How does a nanobody grip a surface where acidic side chains, histidines and aromatic rings lie close together, spread over helix, strand and loop? That is the problem posed by this site on an SRPBCC domain-containing protein from Bacillales.

Target sequence: MITKNSAQEFTLQLSNTYPVKKEKVFHAWTKPEQLEQWWGPEGFKTTIDEMNVEVNGSYKFNMHAPDGSVHVVGGQYLEITPNDQLVFTWKWDNHEADFPITKVTVDFLETEEGTKVTIHHTGLPSEESAQHHTHGWTSFLEVTLETYLQK

Starting nanobody: DVQLVESGGGLVQPGGSLRLSCAASGFTFRTYTMGWFRQAPGKEREFIGAISGRGGTTWYAYSEKGRFTISRDNSKNTLYLQMNSLRPEDTAVYYCAALSYSFDGLYVVHYWGQGTLVTVSS

Computed backbone of the complex, before any changes:
């Protein structure tokens, strides 16, 4: 859900549960050959320019839309707890726009039903931006990642 | 053959309500974000809002706050637009669309419907 703190900063939270072990889900988020198979909204194809999965390592993903447009996101990994958590920055790189550097925390929790993935995305600059990112993350968690993990 | 067929348009008095439907075929409806657009005479086609494939997330254009509701029934491959408190400026051809929504608010429309006319007049 979307919340606003006293610093005028917006936060979103989403979760979904997958009937697989957390190691498998963590690998899907940290292995380039796996991530590129599910990263992006339905119908997009992702290419990876950089993915150095280590603290202070950089990443840069190009999401190719069917209309030929390219949406580029990048950042740095801030924290990596194997199989439990990823924390990384998030900034849109293919625009001169005023989009700030934001932060994403991904938690991988073992449950009775499998693995619950929870996304906290903080530092979003407006309610509209938080709504757009909620829609994008929903596509990831409920469609593309879910489809990938069920193969 | 992909088809999006809108229905439910017509003449309605100001203050009235109307429910539009969009019947989809030829693609896997439940995996697509679906949206509504409209085009008033002499104006550019404008985005109204969208709903995720599972229907759990909706997004509306800033200008359409509070009067319109988008829903879907994946068992019937049907998208809906409930319009309340209609005004003469809502007169337009209404289009449904299958689209992909990016994080930065951009849309890529994969398929367009043919449109249904809504006229709001007394």
């Amino acid at each position: 859900m979307i919340t606003k703190n006293s610093a005028q900063e917006f936060t979103l939270q989403l979760s979904n549960t997958y009937p697989v072990k957390k190691e498998k889900v963590f690998h899907a988020w940290t292995k380039p050959e796996q991530l590129e198979q599910w990263w992006g909204p339905e119908g997009f194809k992702t290419t990876i320019d950089e993915m150095n999965v280590e603290v202070n390592g950089s990443y840069k993903f190009n999401m190719h839309a069917p209309d030929g447009s390219v949406h580029v996101v990048g950042g740095q990994y801030l924290e990596i707890t194997p199989n439990d958590q990823l924390v990384f920055t998030w900034k849109w790189d293919n625009h001169e726009a005023d989009f700030p550097i934001t932060k994403v925390t991904v938690d991988f929790l073992e449950t009775e039903e499998g693995t619950k993935v929870t996304i906290h995305h903080t530092g979003l600059p407006s309610e509209e931006s938080a709504q757009h990112h909620t829609h994008g993350w929903t596509s990831f968690l409920e469609v593309t990642l879910e489809t990938y993990l069920q193969k | 053959d992909v088809q999006l067929v809108e229905s439910g348009g017509g003449l309605v008095q100001p203050g009235g309500s109307l429910r539009l439907s969009c019947a989809a075929s030829g693609f896997t409806f439940r995996t697509y974000t679906m949206g509504w657009f409209r085009q008033a005479p002499g104006k550019e086609r404008e985005f109204i809002g969208a709903i995720s494939g599972r229907g759990g997330t909706t997004w509306y254009a800033y200008s359409e706050k509070g009067r319109f509701t988008i829903s879907r029934d994946n068992s019937k491959n049907t998208l809906y637009l409930q319009m309340n408190s209609l005004r003469p400026e809502d007169t337009a051809v209404y289009y449904c669309a299958a689209l992909s929504y990016s994080f930065d608010g951009l849309y890529v429309v994969h398929y367009w419907g043919q449109g249904t006319l809504v006229t709001v007049s007394s």

Every structure and every change in binding described here is computed, not measured. Numbering runs sequentially along each chain, without an antibody scheme. Mutations are always in the binder, and each variant is built on and compared with the best design so far, the incumbent.

## R54Y+W59Y

What do tyrosines at 54 and 59 in CDR2 do? The starting design cannot be placed reliably on the target, so the partners of R54 and W59 are unknown.

The variant comes out behind in the prediction. Its placement is also uncertain, leaving no contacts to explain the result, and the starting design stays.

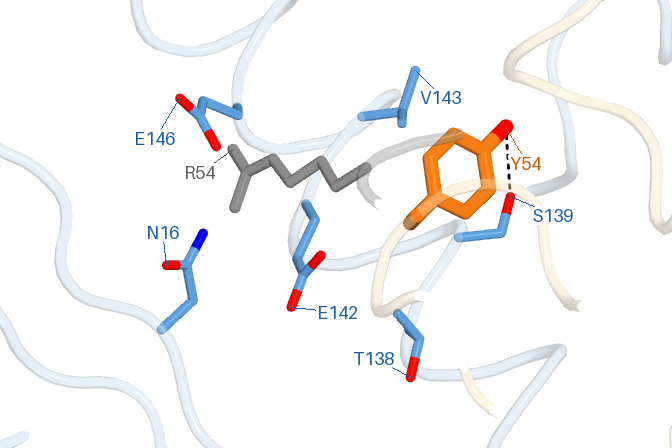
R54Y, with the old side chain gray and the new one orange, is shown with target residues in blue, including N16, E142 and E146. Dashes in these pictures mark polar contacts in a single prediction; some don't hold up in repeat predictions, and the text doesn't count them.

## T33Y

Does a tyrosine suit CDR1, replacing a T33 whose contacts are likewise unknown?

T33Y is predicted to improve binding and becomes the incumbent. The nanobody now has a defined position, with Y33 hydrogen-bonding to target H135 and resting against H135 and T138. The long aromatic side chain probably reaches a helical surface that threonine cannot.

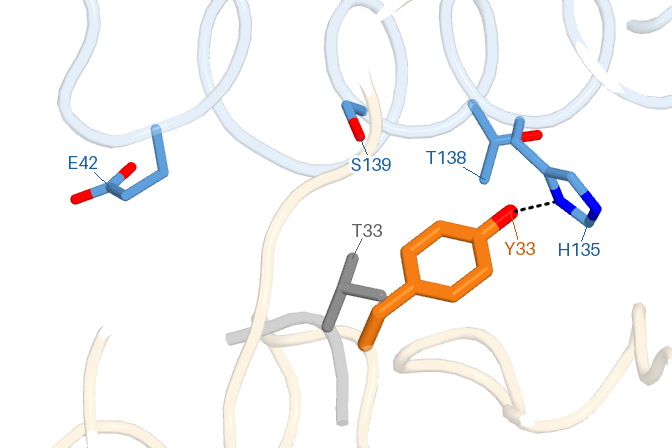
T33Y is shown with target E42, H135, T138 and S139.

## G56R

G56 in CDR2 makes no consistent contact with the target. What happens when it becomes arginine?

Predicted binding is about the same, so the incumbent stays. R56 does form a salt bridge with target E142 and a hydrogen bond to the S15 backbone. The cost of ordering and desolvating a long charged side chain may offset them.

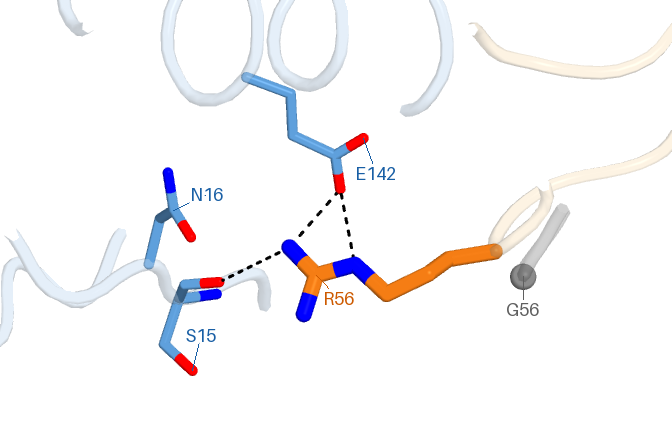
G56R is shown with target S15, N16 and E142.

## S100Y

In CDR3, S100 hydrogen-bonds to the backbone of target E42. How does tyrosine, with its hydroxyl on a ring, compare?

The modelled interaction gets weaker, and serine is kept. The variant has no reliable placement, perhaps because the ring is too bulky so close to the target loop.

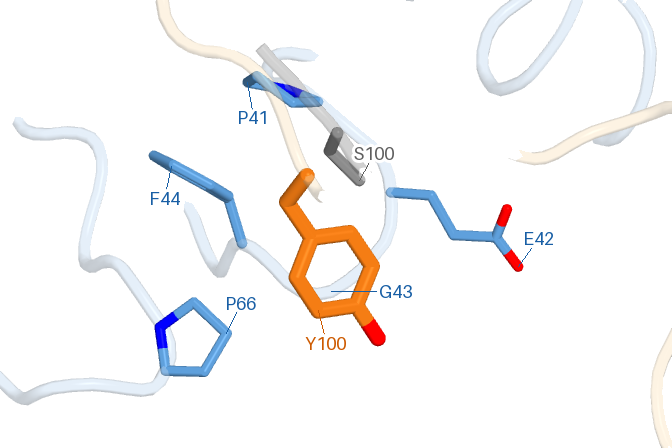
S100Y is shown with target P41, E42, G43, F44 and P66.

## Y33E+F103I

Y33 touches target H135 and T138, while F103 in CDR3 nestles among target W90, W92, H133, G136, W137 and F140. What if they become glutamate and isoleucine?

This variant scores far below the incumbent and is dropped. The complex is no longer well defined. Losing either ring could be responsible, as could the new charge, and the pair cannot tell us which.

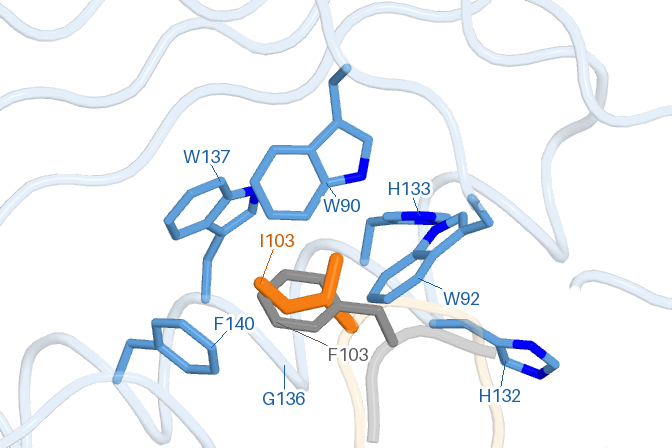
F103I is shown with target residues including W90, W92, W137 and F140.

## T57D

T57 in CDR2 leans against target H135. What does an aspartate do beside that histidine?

It comes out ahead in the prediction and is carried forward. D57 keeps the contact and adds a hydrogen bond to H135, while binder Y33 gives up its earlier bond to that residue and bonds to its backbone. A carboxylate is plausibly the better partner for the histidine ring.

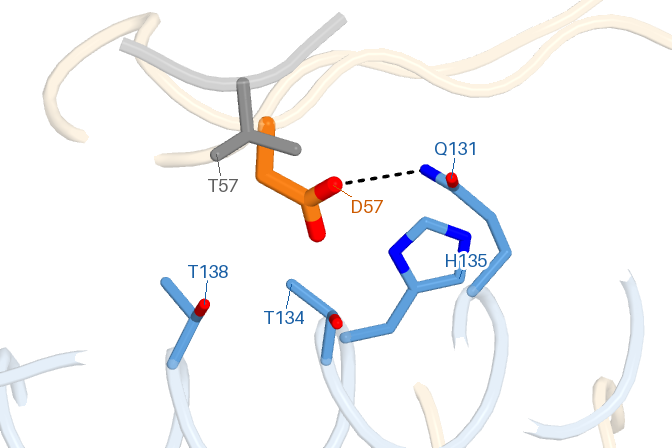
T57D is shown with target Q131, T134, H135 and T138.

## Y33Q+R54F

Y33 lies against target H135 and bonds to its backbone. R54 hydrogen-bonds to target N16, touches E142 and forms a salt bridge with E146. What follows from glutamine at 33 and phenylalanine at 54?

Predicted binding is far weaker, and the incumbent stands. The variant cannot be positioned with confidence. Phenylalanine offers none of arginine's polar bonds and glutamine lacks tyrosine's flat face, so both may contribute.

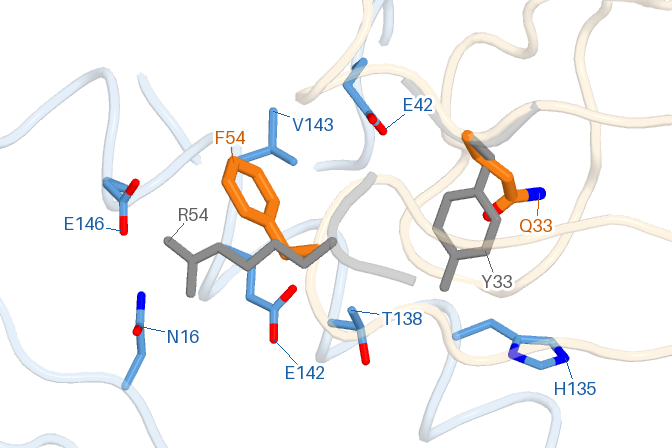
Y33Q+R54F is laid onto the earlier design's pose, with target residues including N16, H135, E142 and E146.

## T31R+Y101M

T31 in CDR1 only grazes target E42 and V143, and Y101 in CDR3 rests on H135. How do arginine and methionine fare in their places?

The modelled interaction gets stronger, and both mutations join the incumbent. R31 hydrogen-bonds to target Q150, while M101 still touches H135 and bonds through its backbone to S139. Binder D57 and L106 lose their packing against target H135 and H71, respectively. The new bonds may outweigh those losses, though neither mutation can be credited alone.

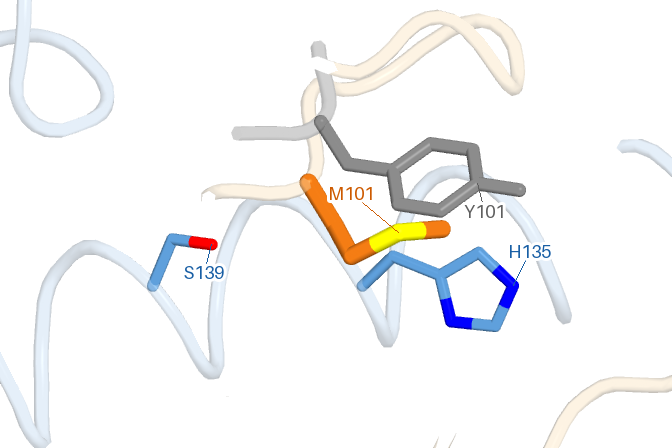
Y101M is shown with target H135 and S139.

## S100T

S100 sits against target E42, bonded to its backbone. Does the extra methyl group of threonine matter?

S100T is predicted to impair binding and is not kept. T100 retains the hydrogen bond and even adds contact with target P41, so the contacts do not explain the loss. Together with S100Y, it suggests there is little room here.

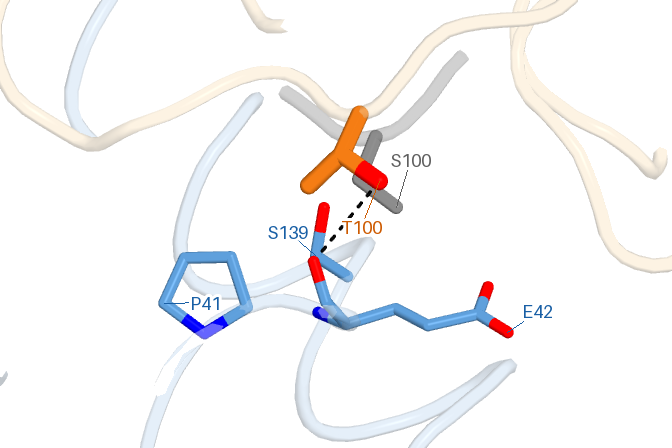
S100T is shown with target P41, E42 and S139.

## R54K+G56R

R54 engages target N16, E142 and E146, and G56 still has no steady partner. What if lysine at 54 accompanies arginine at 56?

The pair scores above the incumbent and replaces it. K54 keeps the same partners, and R56 forms a salt bridge with target E142 and hydrogen bonds to N16 and the S15 backbone. Binder W59 loses contact with target H132.

G56R alone made no clear difference earlier, when it lacked the N16 bond. The smaller lysine may let it settle in, but the intervening mutations could also matter.

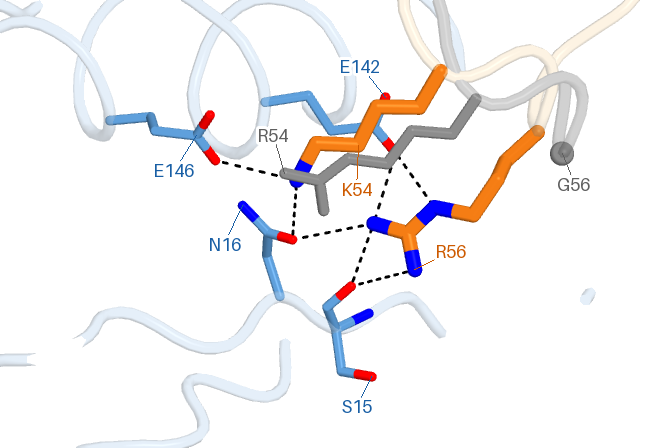
R54K+G56R is shown with target S15, N16, E142 and E146.

## H110M

H110 in CDR3 merely brushes target E42 and G43. What does methionine change?

Predicted binding is weaker, so histidine stays. M110 is just as peripheral, but binder Y33 and D57 lose their hydrogen bonds to target H135. The effect seems indirect, perhaps a shift in how the loops sit.

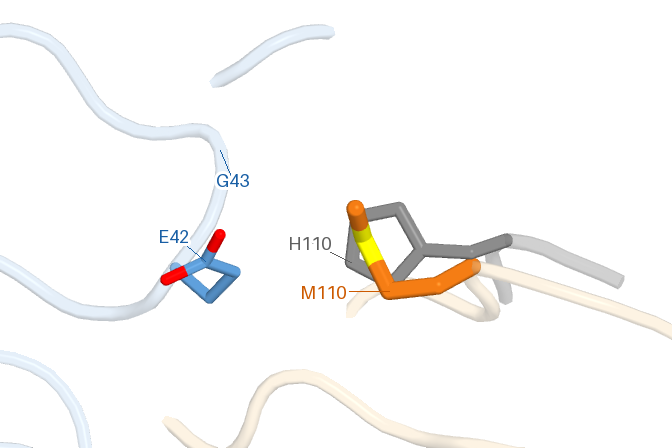
H110M is shown with target E42 and G43.

## W59F+F103V

W59 lies against target H135, and F103 occupies the aromatic pocket around W90 and W92. How do smaller hydrophobic residues, phenylalanine and valine, perform?

They come out behind in the prediction, and neither is retained. F59 still meets H135. V103 stays in the pocket and makes a backbone hydrogen bond with target H133, but no longer reaches W137. Elsewhere, binder Y33 gains contact with H135, and binder D104 and L106 with target H71. An underfilled pocket may outweigh these gains, although W59F could share the blame.

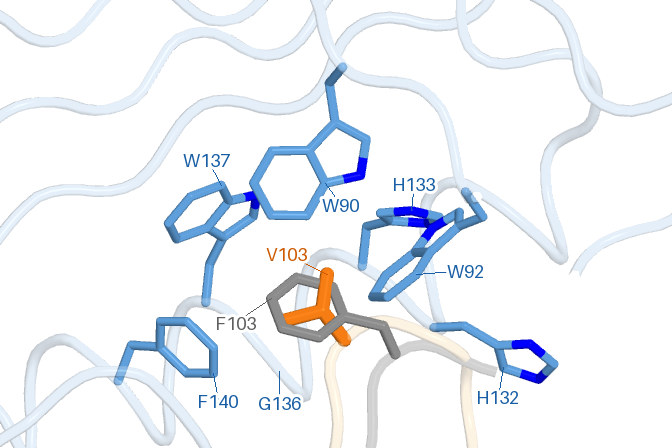
F103V is shown with target residues including W90, W92, H133, W137 and F140.

## K54Q+W59Q

K54 bonds to target N16 and E146, and W59 touches H135. What happens with neutral, polar glutamine at both positions?

The modelled interaction gets much weaker, and the incumbent is unchanged. Q59 keeps its contact with H135 and adds a hydrogen bond, whereas Q54 only rests against target E142. The lost salt bridge and N16 bond are a likely cause, though removing the tryptophan ring may also be costly.

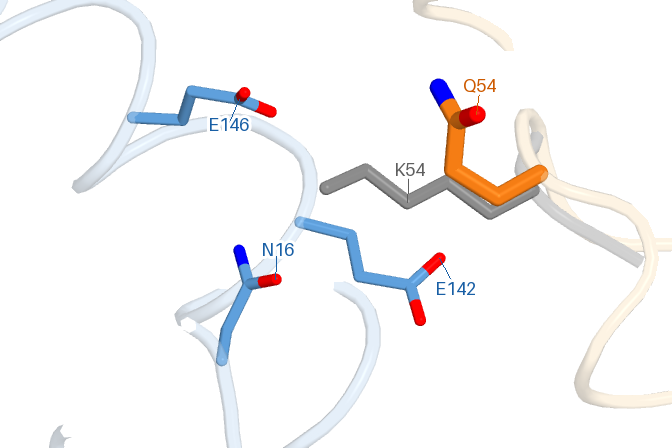
K54Q is shown with target N16, E142 and E146.

## K54H

Suppose only K54 changes. How does histidine compare as a partner for target N16, E142 and E146?

The variant scores below the incumbent, so lysine remains. H54 touches E142 but makes neither the hydrogen bond nor the salt bridge, while binder Y33 gains packing against target H135. Histidine is shorter and mostly uncharged, which suggests that this position needs reach and positive charge.

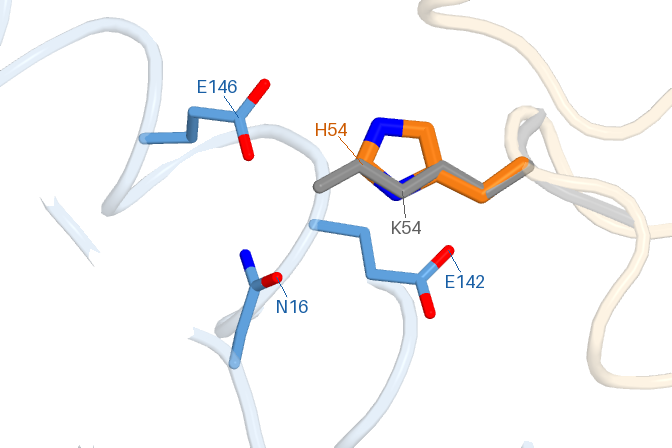
K54H is shown with target N16, E142 and E146.

## S102Y

S102 in CDR3 makes only glancing contact with target P41, F44, H71, H132, H135 and G136. What does a tyrosine do in that space?

Predicted binding is essentially unchanged, and the mutation is not adopted. Y102 presses against target P41, F44, M63, H71 and F140, while binder W59 gains contact with Q131 and the binder's G105 backbone bonds to H132. However, binder Y33, R56 and S100 lose hydrogen bonds to target H135, N16 and E42, respectively. The gains and losses appear to cancel.

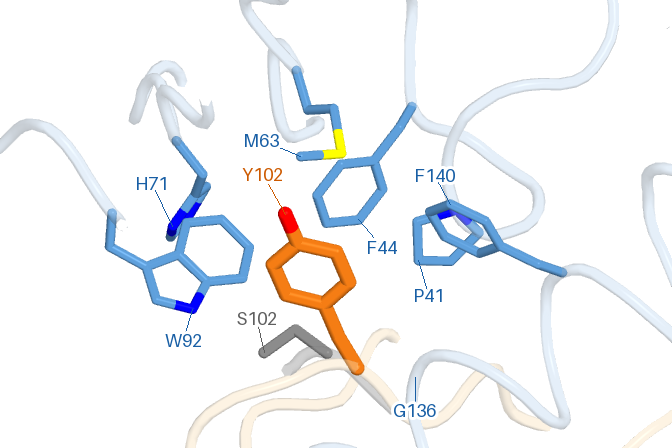
S102Y is shown with target residues including P41, F44, M63, H71 and F140.

## What the target asks of a binder

The best design overall carries T31R+T33Y+R54K+G56R+T57D+Y101M. Its predicted binding is far stronger than that of the start, and its interface is modelled with moderate confidence.

Final sequence: DVQLVESGGGLVQPGGSLRLSCAASGFTFRRYYMGWFRQAPGKEREFIGAISGKGRDTWYAYSEKGRFTISRDNSKNTLYLQMNSLRPEDTAVYYCAALSMSFDGLYVVHYWGQGTLVTVSS

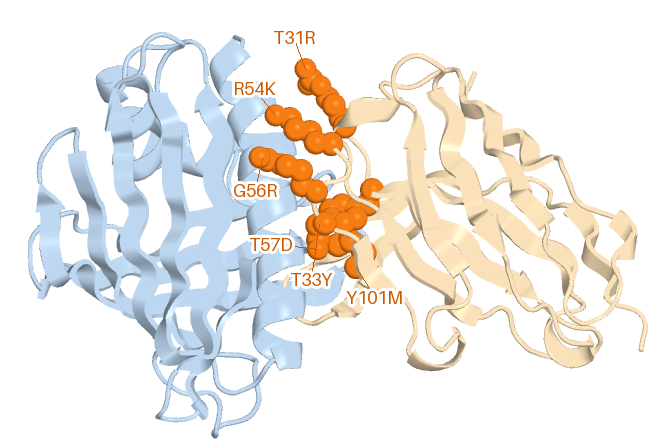
The whole final complex is shown with the target pale blue, the binder pale orange and the side chains that differ from the start as orange spheres.

The predictions favor long, positive side chains at binder positions 54 and 56, facing target N16, E142 and E146. Along the target helix at H135 and T138, they favor tyrosine at 33 and aspartate at 57, each supported by a single mutation. Binder W59 and M101 also lie against H135, R31 reaches target Q150, and F103 fills the aromatic pocket, although the evidence for these comes from paired changes.

They also favor keeping a small serine at 100 and histidine at 110. The things to avoid are neutral residues at 54, extra bulk at 100 and, less certainly, loss of the rings at 33 and 103. Added contacts offer no assured gain in predicted binding, especially when they displace existing hydrogen bonds.